The target is a glutaredoxin from Undibacterium, possibly a single domain of the full protein. The binder is a 75-residue minibinder. All structures and binding effects described here are inferred by computation, and none is measured.

Target sequence: MRNLLVLLLIVGAAWYWKKGYGKNDISFDKTGSPTVVLFTAPQCGEHCQISVRFLRERGVPFEEKQVVLEDDNDSNTKLWKKYSSGQLPVTLIGNEKIMGNSKWDMIAALGQNFGDQYFTQAERTYFKKHFQADGKPKVALYGTDWCPSCAQLRTDFKDSQIDFVDIDVEKSGEFNQMTRVMEIPGYPATWFGYTRVHGTSIGDVKRAMSP

Starting binder sequence: MKMTIDKLLDRLYQQVVELGTLEEAIEARRLIKKMKKEIENGDFDIEKYKKKFAKFSPGYSSYFEMLEILLKEAA

Predicted complex (target, then binder):
Amino acid sequence: MRNLLVLLLIVGAAWYWKKGYGKNDISFDKTGSPTVVLFTAPQCGEHCQISVRFLRERGVPFEEKQVVLEDDNDSNTKLWKKYSSGQLPVTLIGNEKIMGNSKWDMIAALGQNFGDQYFTQAERTYFKKHFQADGKPKVALYGTDWCPSCAQLRTDFKDSQIDFVDIDVEKSGEFNQMTRVMEIPGYPATWFGYTRVHGTSIGDVKRAMSP
Amino acid sequence: MKMTIDKLLDRLYQQVVELGTLEEAIEARRLIKKMKKEIENGDFDIEKYKKKFAKFSPGYSSYFEMLEILLKEAA
């Protein structure tokens, strides 16, 4: 029989050591759970409002910290400058810093810190394909049978022994939904787990696989 | 693979309809009509249109990669 008290102490010690050892943690509460902080300013306008709406529509608990650009002594401004080089919006999620309002950077950070709980149902349908049964991330390739760069990338994956799921976006009844939900303007489009790969080469994919 | 120029351009239009603004979809339809005419006439500048669609999104360039192959096969 497992000693439940000893197990709880080991888990508690692991949480305690993680908090102490991770003193560079960016956005966490007292219990060590990741939190969401969004920096905005009135001058940022629609760029910031995109991020505000993204979080609100998904029911993400977050703290909005309004930056006062003309006051270097403002506490929100000091905190913002600690984590950025003057960009707005900036979102902090656990140890992730998201510069700007990129949907895929936000999705990756939310996925890494909270799983899919803040995803839409349609997003969950597609993101499930990006993981093995044990929860390990996989490469997911969205492409077509006619796409020359897709064919090359499939060959490169096989040559590099990279396991991947091969998703044909032109299946009957799925093109419109898949294109809209995953925002795929062209092919190949790849993810590694929650992370959208920027670029279309094997090198770009390998970089995404090695944080 | 039995992709044709007409099918490819129709799919490019559908991609812009699905992801683009209304203004981009209207312009894409106009551009594709011009492309089809210029291809028929043998007066087609692929780089001109590749640049125009890249202004909507860099991802649309993947269609032009395949278009180039199809034009070579037709020559």
């Amino acid at each position: 029989m497992r000693n439940l008290l000893v197990l709880l102490l080991i888990v508690g010690a692991a949480w305690y050591w993680k908090k102490g050892y991770g003193k560079n943690d960016i956005s966490f509460d007292k219990t060590g759970s990741p939190t969401v902080v969004l920096f905005t300013a009135p001058q940022c306008g629609e760029h910031c409002q995109i991020s505000v709406r993204f979080l609100r529509e998904r029911g993400v608990p977050f703290e909005e910290k309004q930056v006062v650009l003309e006051d270097d002594n403002d506490s929100n401004t000091k905190l913002w400058k600690k984590y950025s080089s003057g960009q707005l919006p900036v979102t902090l999620i656990g140890n992730e810093k998201i510069m700007g309002n990129s949907k895929w950077d936000m999705i990756a950070a939310l996925g890494q810190n909270f799983g899919d709980q803040y995803f839409t149902q349609a997003e969950r349908t597609y993101f499930k394909k990006h993981f093995q049964a044990d929860g390990k991330p996989k490469v997911a390739l969205y492409g077509t049978d006619w796409c020359p760069s897709c064919a090359q990338l499939r060959t490169d994956f096989k040559d590099s022994q990279i396991d991947f799921v091969d998703i044909d976006v032109e299946k009957s009844g799925e093109f419109n939904q898949m294109t809209r939900v995953m925002e795929i303007p062209g092919y190949p489009a790849t993810w590694f787990g929650y992370t959208r790969v920027h670029g279309t080469s094997i090198g770009d994919v390998k970089r995404a696989m090695s944080p | 693979m039995k992709m044709t120029i007409d099918k490819l351009l129709d799919r490019l239009y559908q991609q812009v309809v699905e992801l683009g603004t209304l203004e981009e979809a209207i312009e894409a339809r106009r551009l594709i009509k011009k492309m089809k005419k210029e291809i028929e006439n043998g007066d087609f500048d692929i780089e001109k249109y590749k640049k125009k669609f890249a202004k909507f999104s860099p991802g649309y360039s993947s269609y032009f990669e395949m278009l180039e192959i199809l034009l070579k096969e037709a020559a």

The site combines the target's helical residues Pro148, Ser149, Phe175, Asn176, Thr179 and Arg180 with its loop residues Trp146, Glu170 and Glu183 through Tyr187. The binder meets it mainly with helices 1 and 4. Each variant is built on the working design, the best one so far, and compared with it.

Problem: Is the variant combining M1F, R11F, L19I and E65S predicted to bind more tightly than the starting design?

Solution: No, it is predicted to bind far less tightly, and is dropped. Originally, the binder's loop residue Met1 touches target Asp145 and Trp146. In helix 1, Arg11 forms a salt bridge with target Glu170, and Leu19 rests against target Thr179, Glu183, Ile184 and Pro185. In helix 4, Glu65 touches target Pro148 and hydrogen-bonds to Ser149. The variant cannot be placed reliably on the target, and no single replacement can be blamed.

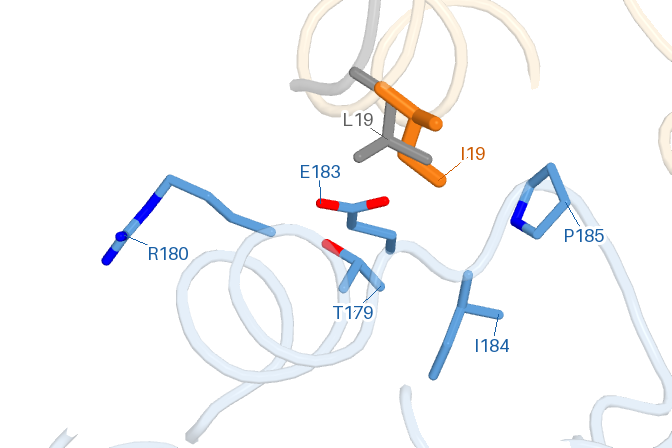
L19I near target Thr179, Glu183, Ile184 and Pro185, with the old side chain gray, the new one orange and target residues blue. Throughout, dashed lines are the polar contacts of just the one model drawn; the text goes by what most predictions agree on, which may be fewer bonds.

Problem: Does the I32V variant hold on to the target more tightly in the model?

Solution: Seemingly not; its predicted grip stays similar. Neither isoleucine nor the smaller valine makes lasting target contact from this helix 2 position. Ile32 stays.

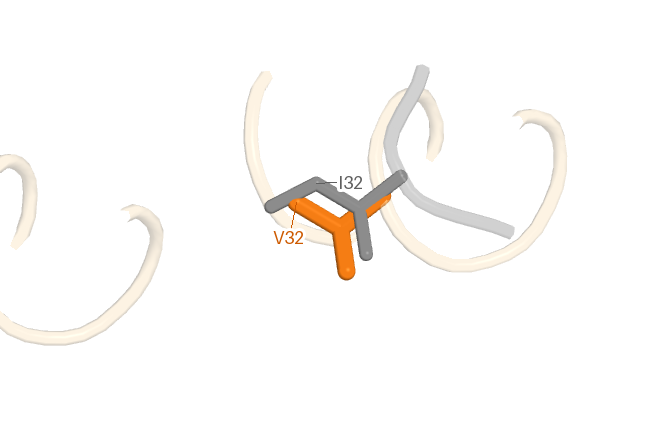
I32V, with no target residue close enough to draw.

Problem: Explain what E18I does to predicted binding.

Solution: It enhances predicted binding and enters the working design. In helix 1, the binder's Glu18 touches target Asn176 and Thr179 and forms a salt bridge with Arg180. Isoleucine gives up the charge pair but lies against all three and also reaches target Phe175. Covering this patch with a nonpolar side chain probably repays the loss, since exposed salt bridges often contribute little.

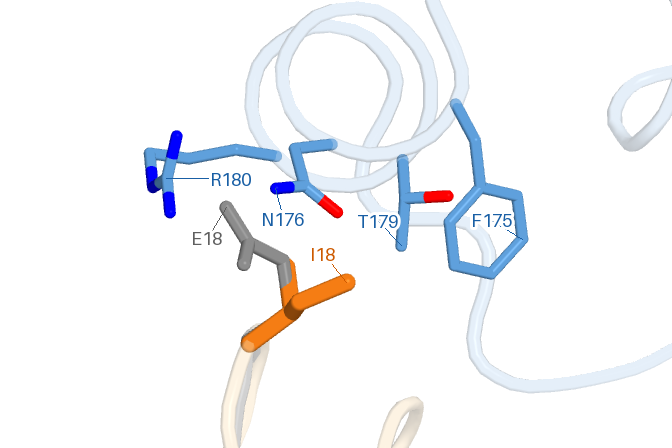
E18I beside target Phe175, Asn176, Thr179 and Arg180.

Problem: Relative to the working design, is the S57N variant a tighter or a looser binder in the model?

Solution: It is predicted to be tighter, and Asn57 is carried forward. The binder's Ser57, in a loop, only grazes target Pro185, whereas asparagine settles against it. That added contact may explain the gain, even though the binder's Ser62 loses its packing against target Tyr187.

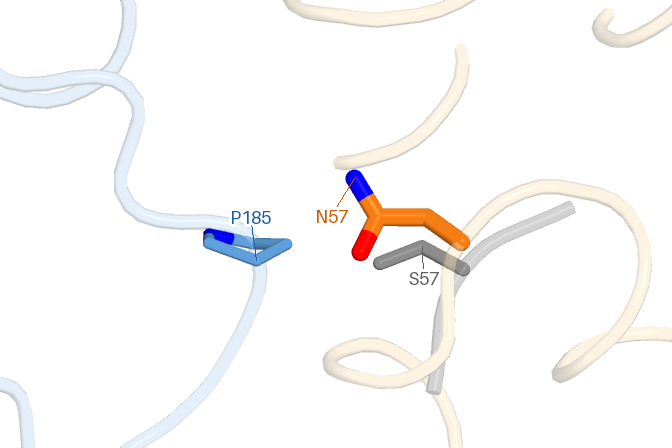
S57N beside target Pro185.

Problem: Weaker or stronger in prediction: the binder with F44I?

Solution: Neither; computed binding is about the same. This binder loop position has no persistent target contact with either hydrophobic side chain. Phe44 stays.

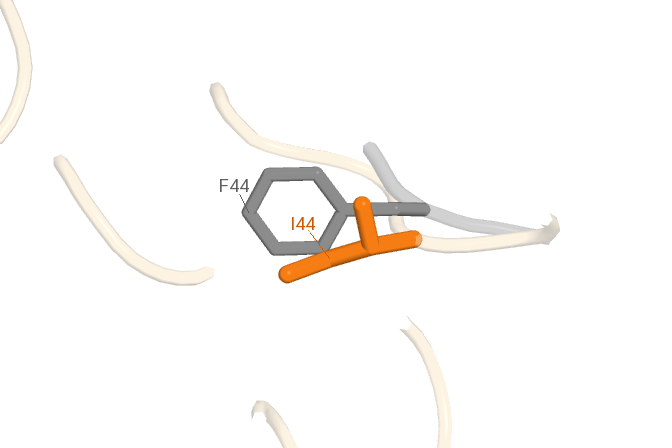
F44I, with no target residue within drawing range.

Problem: Is the E40K variant predicted to bind more tightly than the working design?

Solution: No, about as tightly by prediction, and it is set aside. The replacement reverses a charge in the binder's helix 2, but neither side chain steadily engages the target.

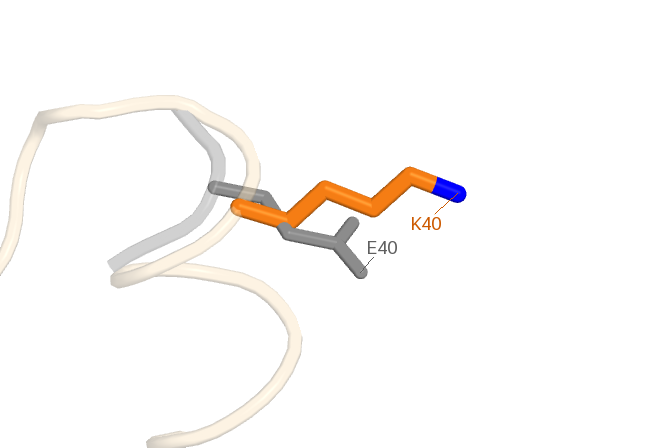
E40K, with no target residue near enough to show.

Problem: Is the I69V variant expected to hold the target more tightly?

Solution: Seemingly not; the modelled grip hardly changes. The binder's Ile69, in helix 4, leans on target Pro148, while valine, one carbon smaller, only brushes it. This contact appears to tolerate trimming. Ile69 stays.

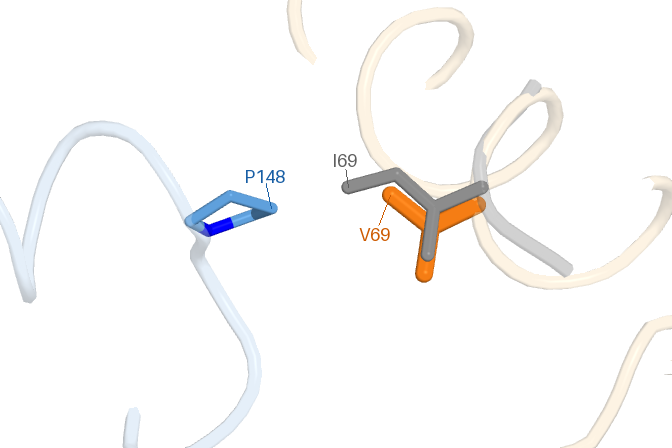
I69V beside target Pro148.

Problem: Explain what G59S does to computed binding.

Solution: It greatly impairs computed binding and is discarded. The binder's Gly59, in helix 4, lies just within reach of target Pro185 and Gly186. Serine makes fuller contact with Pro185, so the contacts alone do not explain the drop. Perhaps a side chain crowds the target loop, or the binder's backbone needs glycine's flexibility here.

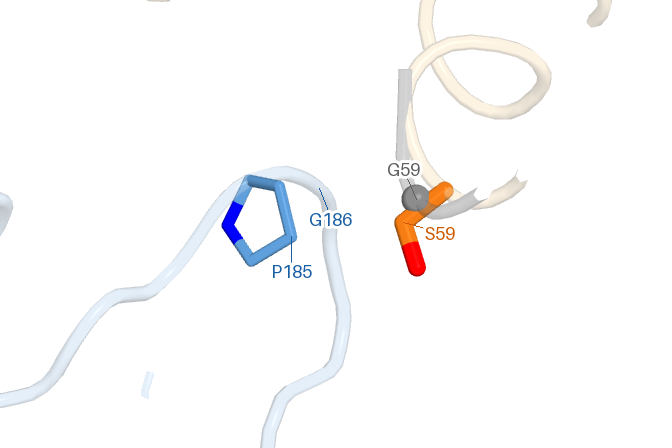
G59S beside target Pro185 and Gly186.

Problem: Relative to the working design, is the R11S variant modelled as a tighter or a looser binder?

Solution: The prediction is looser, so Arg11 stays. This helix 1 arginine both rests against target Glu170 and pairs with its charge; serine offers only a hydrogen bond to it. The binder's Gln15 gains contact with target Phe175, but apparently cannot make up for the short side chain's reduced coverage.

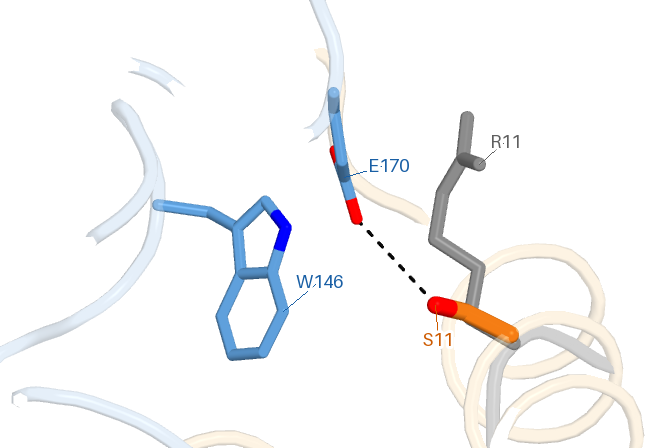
R11S near target Trp146 and Glu170.

Problem: Weaker or stronger in the model: the binder with E65P?

Solution: Neither; predicted affinity is about level, and Glu65 stays. Proline loses both the contact with target Pro148 and the hydrogen bond to Ser149, suggesting that these add little. Proline often disrupts helices, but no clear penalty appears at this position in helix 4.

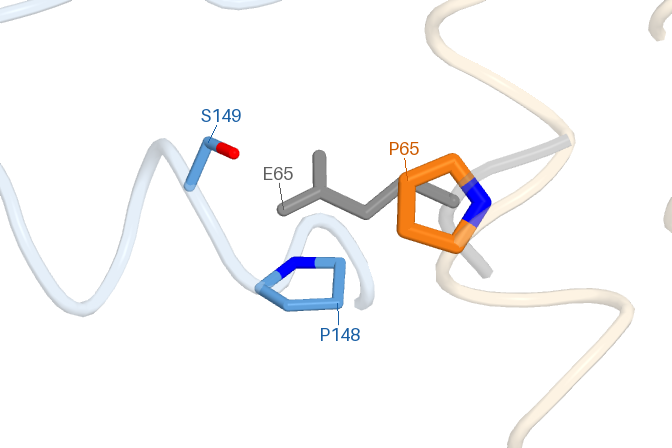
E65P near target Pro148 and Ser149.

Problem: Is the I18Q variant computed to bind more tightly than the working design?

Solution: No, it is computed to bind less tightly, and Ile18 stays. Glutamine touches target Asn176 and hydrogen-bonds to Thr179 but loses Phe175 and Arg180. The binder's Gln15 shifts from target Pro185 and Tyr187 toward Phe175, its Leu19 leaves target Thr179, and its Tyr63 gains a hydrogen bond to target Tyr187. The new polar bonds seem a poor exchange for isoleucine's broad nonpolar contact.

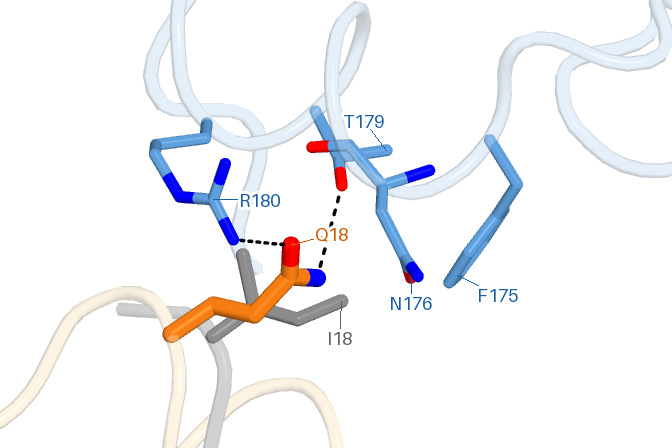
I18Q beside target Phe175, Asn176, Thr179 and Arg180.

Problem: Does the Q15R variant hold on more tightly in prediction?

Solution: Seemingly not; its predicted grip loosens sharply, and it is dropped. The binder's Gln15, in helix 1, touches target Pro185 and hydrogen-bonds to Tyr187 and the Ile184 backbone. Arginine keeps these, adds a hydrogen bond to target Thr179, and lies against Phe175, Thr179, Ile184 and Tyr187. However, the binder's Leu19 loses target Ile184. Despite its extra contacts, a bulky, charged side chain may fit poorly among these largely nonpolar residues.

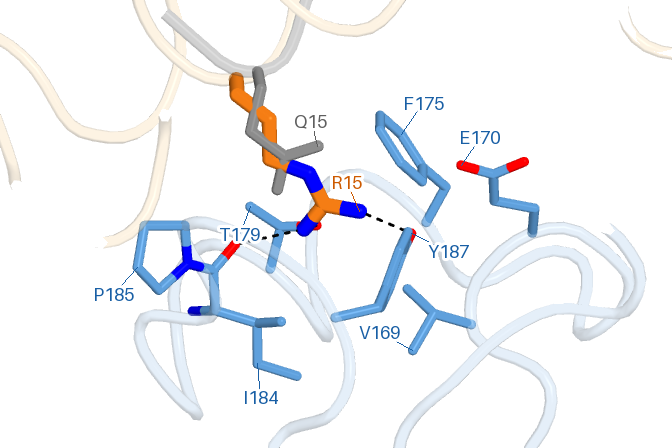
Q15R among target Phe175, Thr179, Ile184, Pro185 and Tyr187.

Problem: Explain what Q15L does to modelled binding.

Solution: It impairs modelled binding and is not kept. Leucine retains target Pro185 but cannot make glutamine's hydrogen bonds. The binder's Tyr63 now touches and hydrogen-bonds to target Tyr187, while its Leu19 again loses target Ile184. Leucine's shape may disturb the neighboring fit while offering nothing in place of the lost bonds.

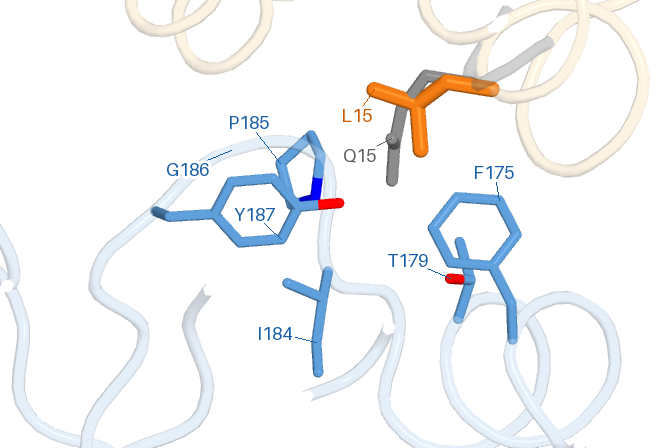
Q15L near target Ile184, Pro185 and Tyr187.

Problem: Relative to the working design, is the variant with I18F, N57S, G59S and M66K predicted to be tighter or looser?

Solution: It is predicted to be far looser, and is discarded. No dependable bound structure emerges. The replacements enlarge the binder's residue 18 at the target's Phe175 patch, undo Asn57, repeat the unfavorable G59S, and put a charge in helix 4 where Met66 meets target Trp146 and Pro148. Their separate shares are unknown.

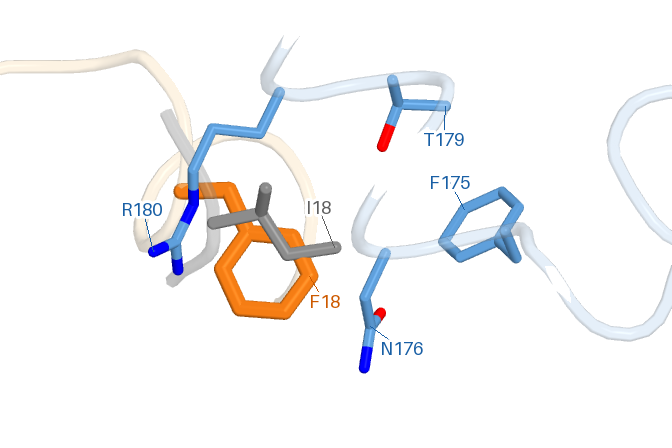
I18F beside target Phe175, Asn176, Thr179 and Arg180.

Problem: Weaker or stronger by computation: the binder with Q15V, E40K, N41K and D43N?

Solution: It is predicted to be stronger, and all four replacements join the working design. Val15 keeps target Pro185 and loses glutamine's hydrogen bonds, as leucine does, but here the binder's Leu19 retains target Ile184. Compact valine may simply fit better. The other replacements, two in helix 2 and one in the following loop, make the binder more positive without lasting target contact. E40K alone makes little difference in the earlier variant, but no single replacement can be credited here.

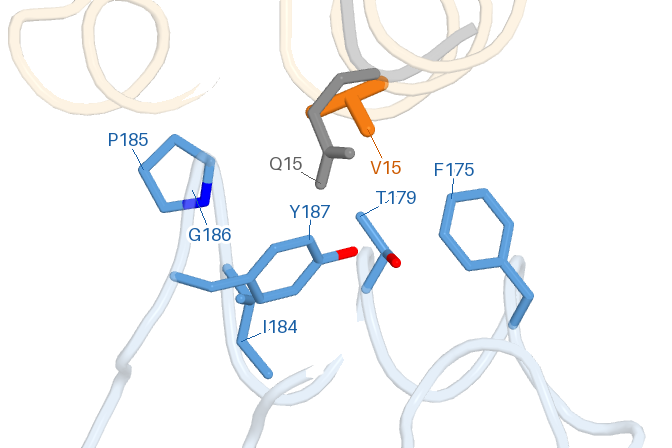
Q15V near target Ile184, Pro185 and Tyr187.

Problem: Is the R11Q variant expected to bind more tightly than the working design?

Solution: No, its expected binding is about equal, and Arg11 stays. Glutamine trades the salt bridge for a hydrogen bond to target Glu170 and also touches Phe175. The binder's Ile18 loses that phenylalanine, while its Tyr63 gains packing and a hydrogen bond with target Tyr187. Given the serine result, reach may matter more than charge here.

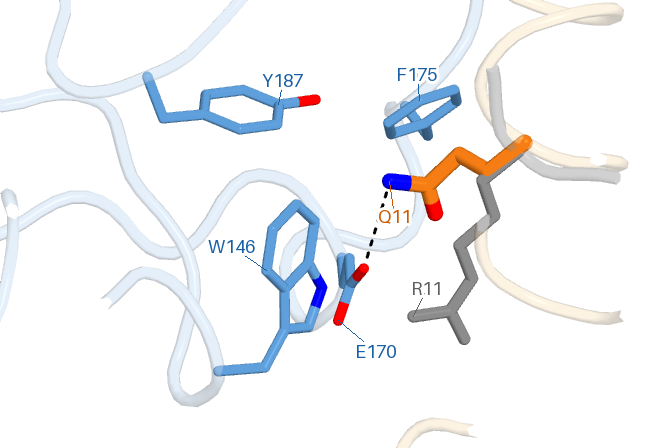
R11Q near target Glu170 and Phe175.

Problem: Does the I18S variant hold the target more tightly in the model?

Solution: Seemingly not; its predicted grip loosens, and Ile18 stays. Serine loses target Phe175 and only skims Asn176, Thr179 and Arg180. The binder's Met1 gains contact with target Asp145, and its Tyr63 hydrogen-bonds to target Tyr187, but these apparently cannot compensate for uncovering the patch.

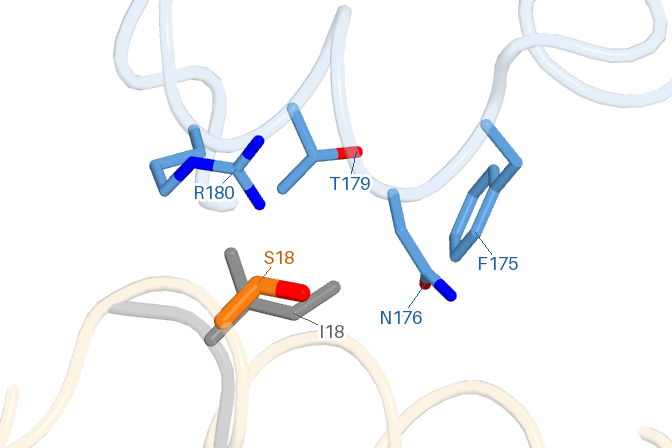
I18S near target Phe175, Asn176, Thr179 and Arg180.

The best design carries Q15V, E18I, E40K, N41K, D43N and S57N. It is predicted to bind far better than the starting design, with a confidently modelled interface.

Final binder sequence: MKMTIDKLLDRLYQVVVILGTLEEAIEARRLIKKMKKEIKKGNFDIEKYKKKFAKFNPGYSSYFEMLEILLKEAA

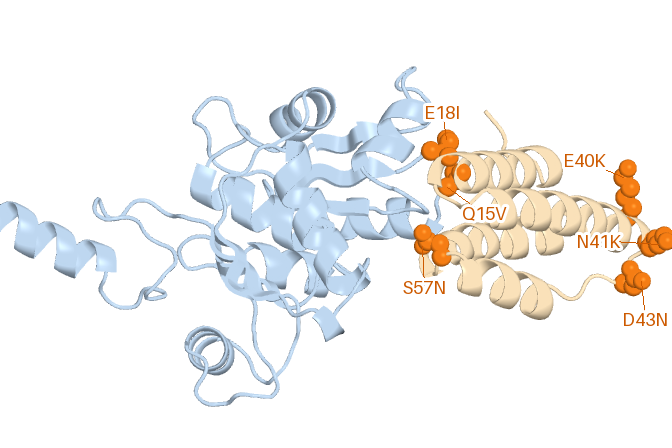
The final complex, with the target pale blue, the binder pale orange and side chains that differ from the start as orange spheres.

Against this target, the predictions favor isoleucine over polar residues at binder position 18, covering target Phe175, Asn176, Thr179 and Arg180. Around target Pro185, they favor Asn57 and Gly59, alongside the retained Leu19 and Tyr60. Valine suits position 15, though it is tested only with other replacements. Position 11 does best with a long polar side chain, arginine or glutamine, facing target Glu170.

The binder's Met3, Leu8, Tyr63 and Met66 supply hydrophobic contact with target Trp146, its Gln14 meets target Phe175, and its Ser62 hydrogen-bonds to the target's Tyr187 backbone, although none is tested alone. Binder positions 65 and 69, near target Pro148, tolerate the single replacements tried, as do the noncontacting positions 32, 40 and 44. The predictions argue against arginine or leucine at 15, glutamine or serine at 18, and serine at 11 or 59.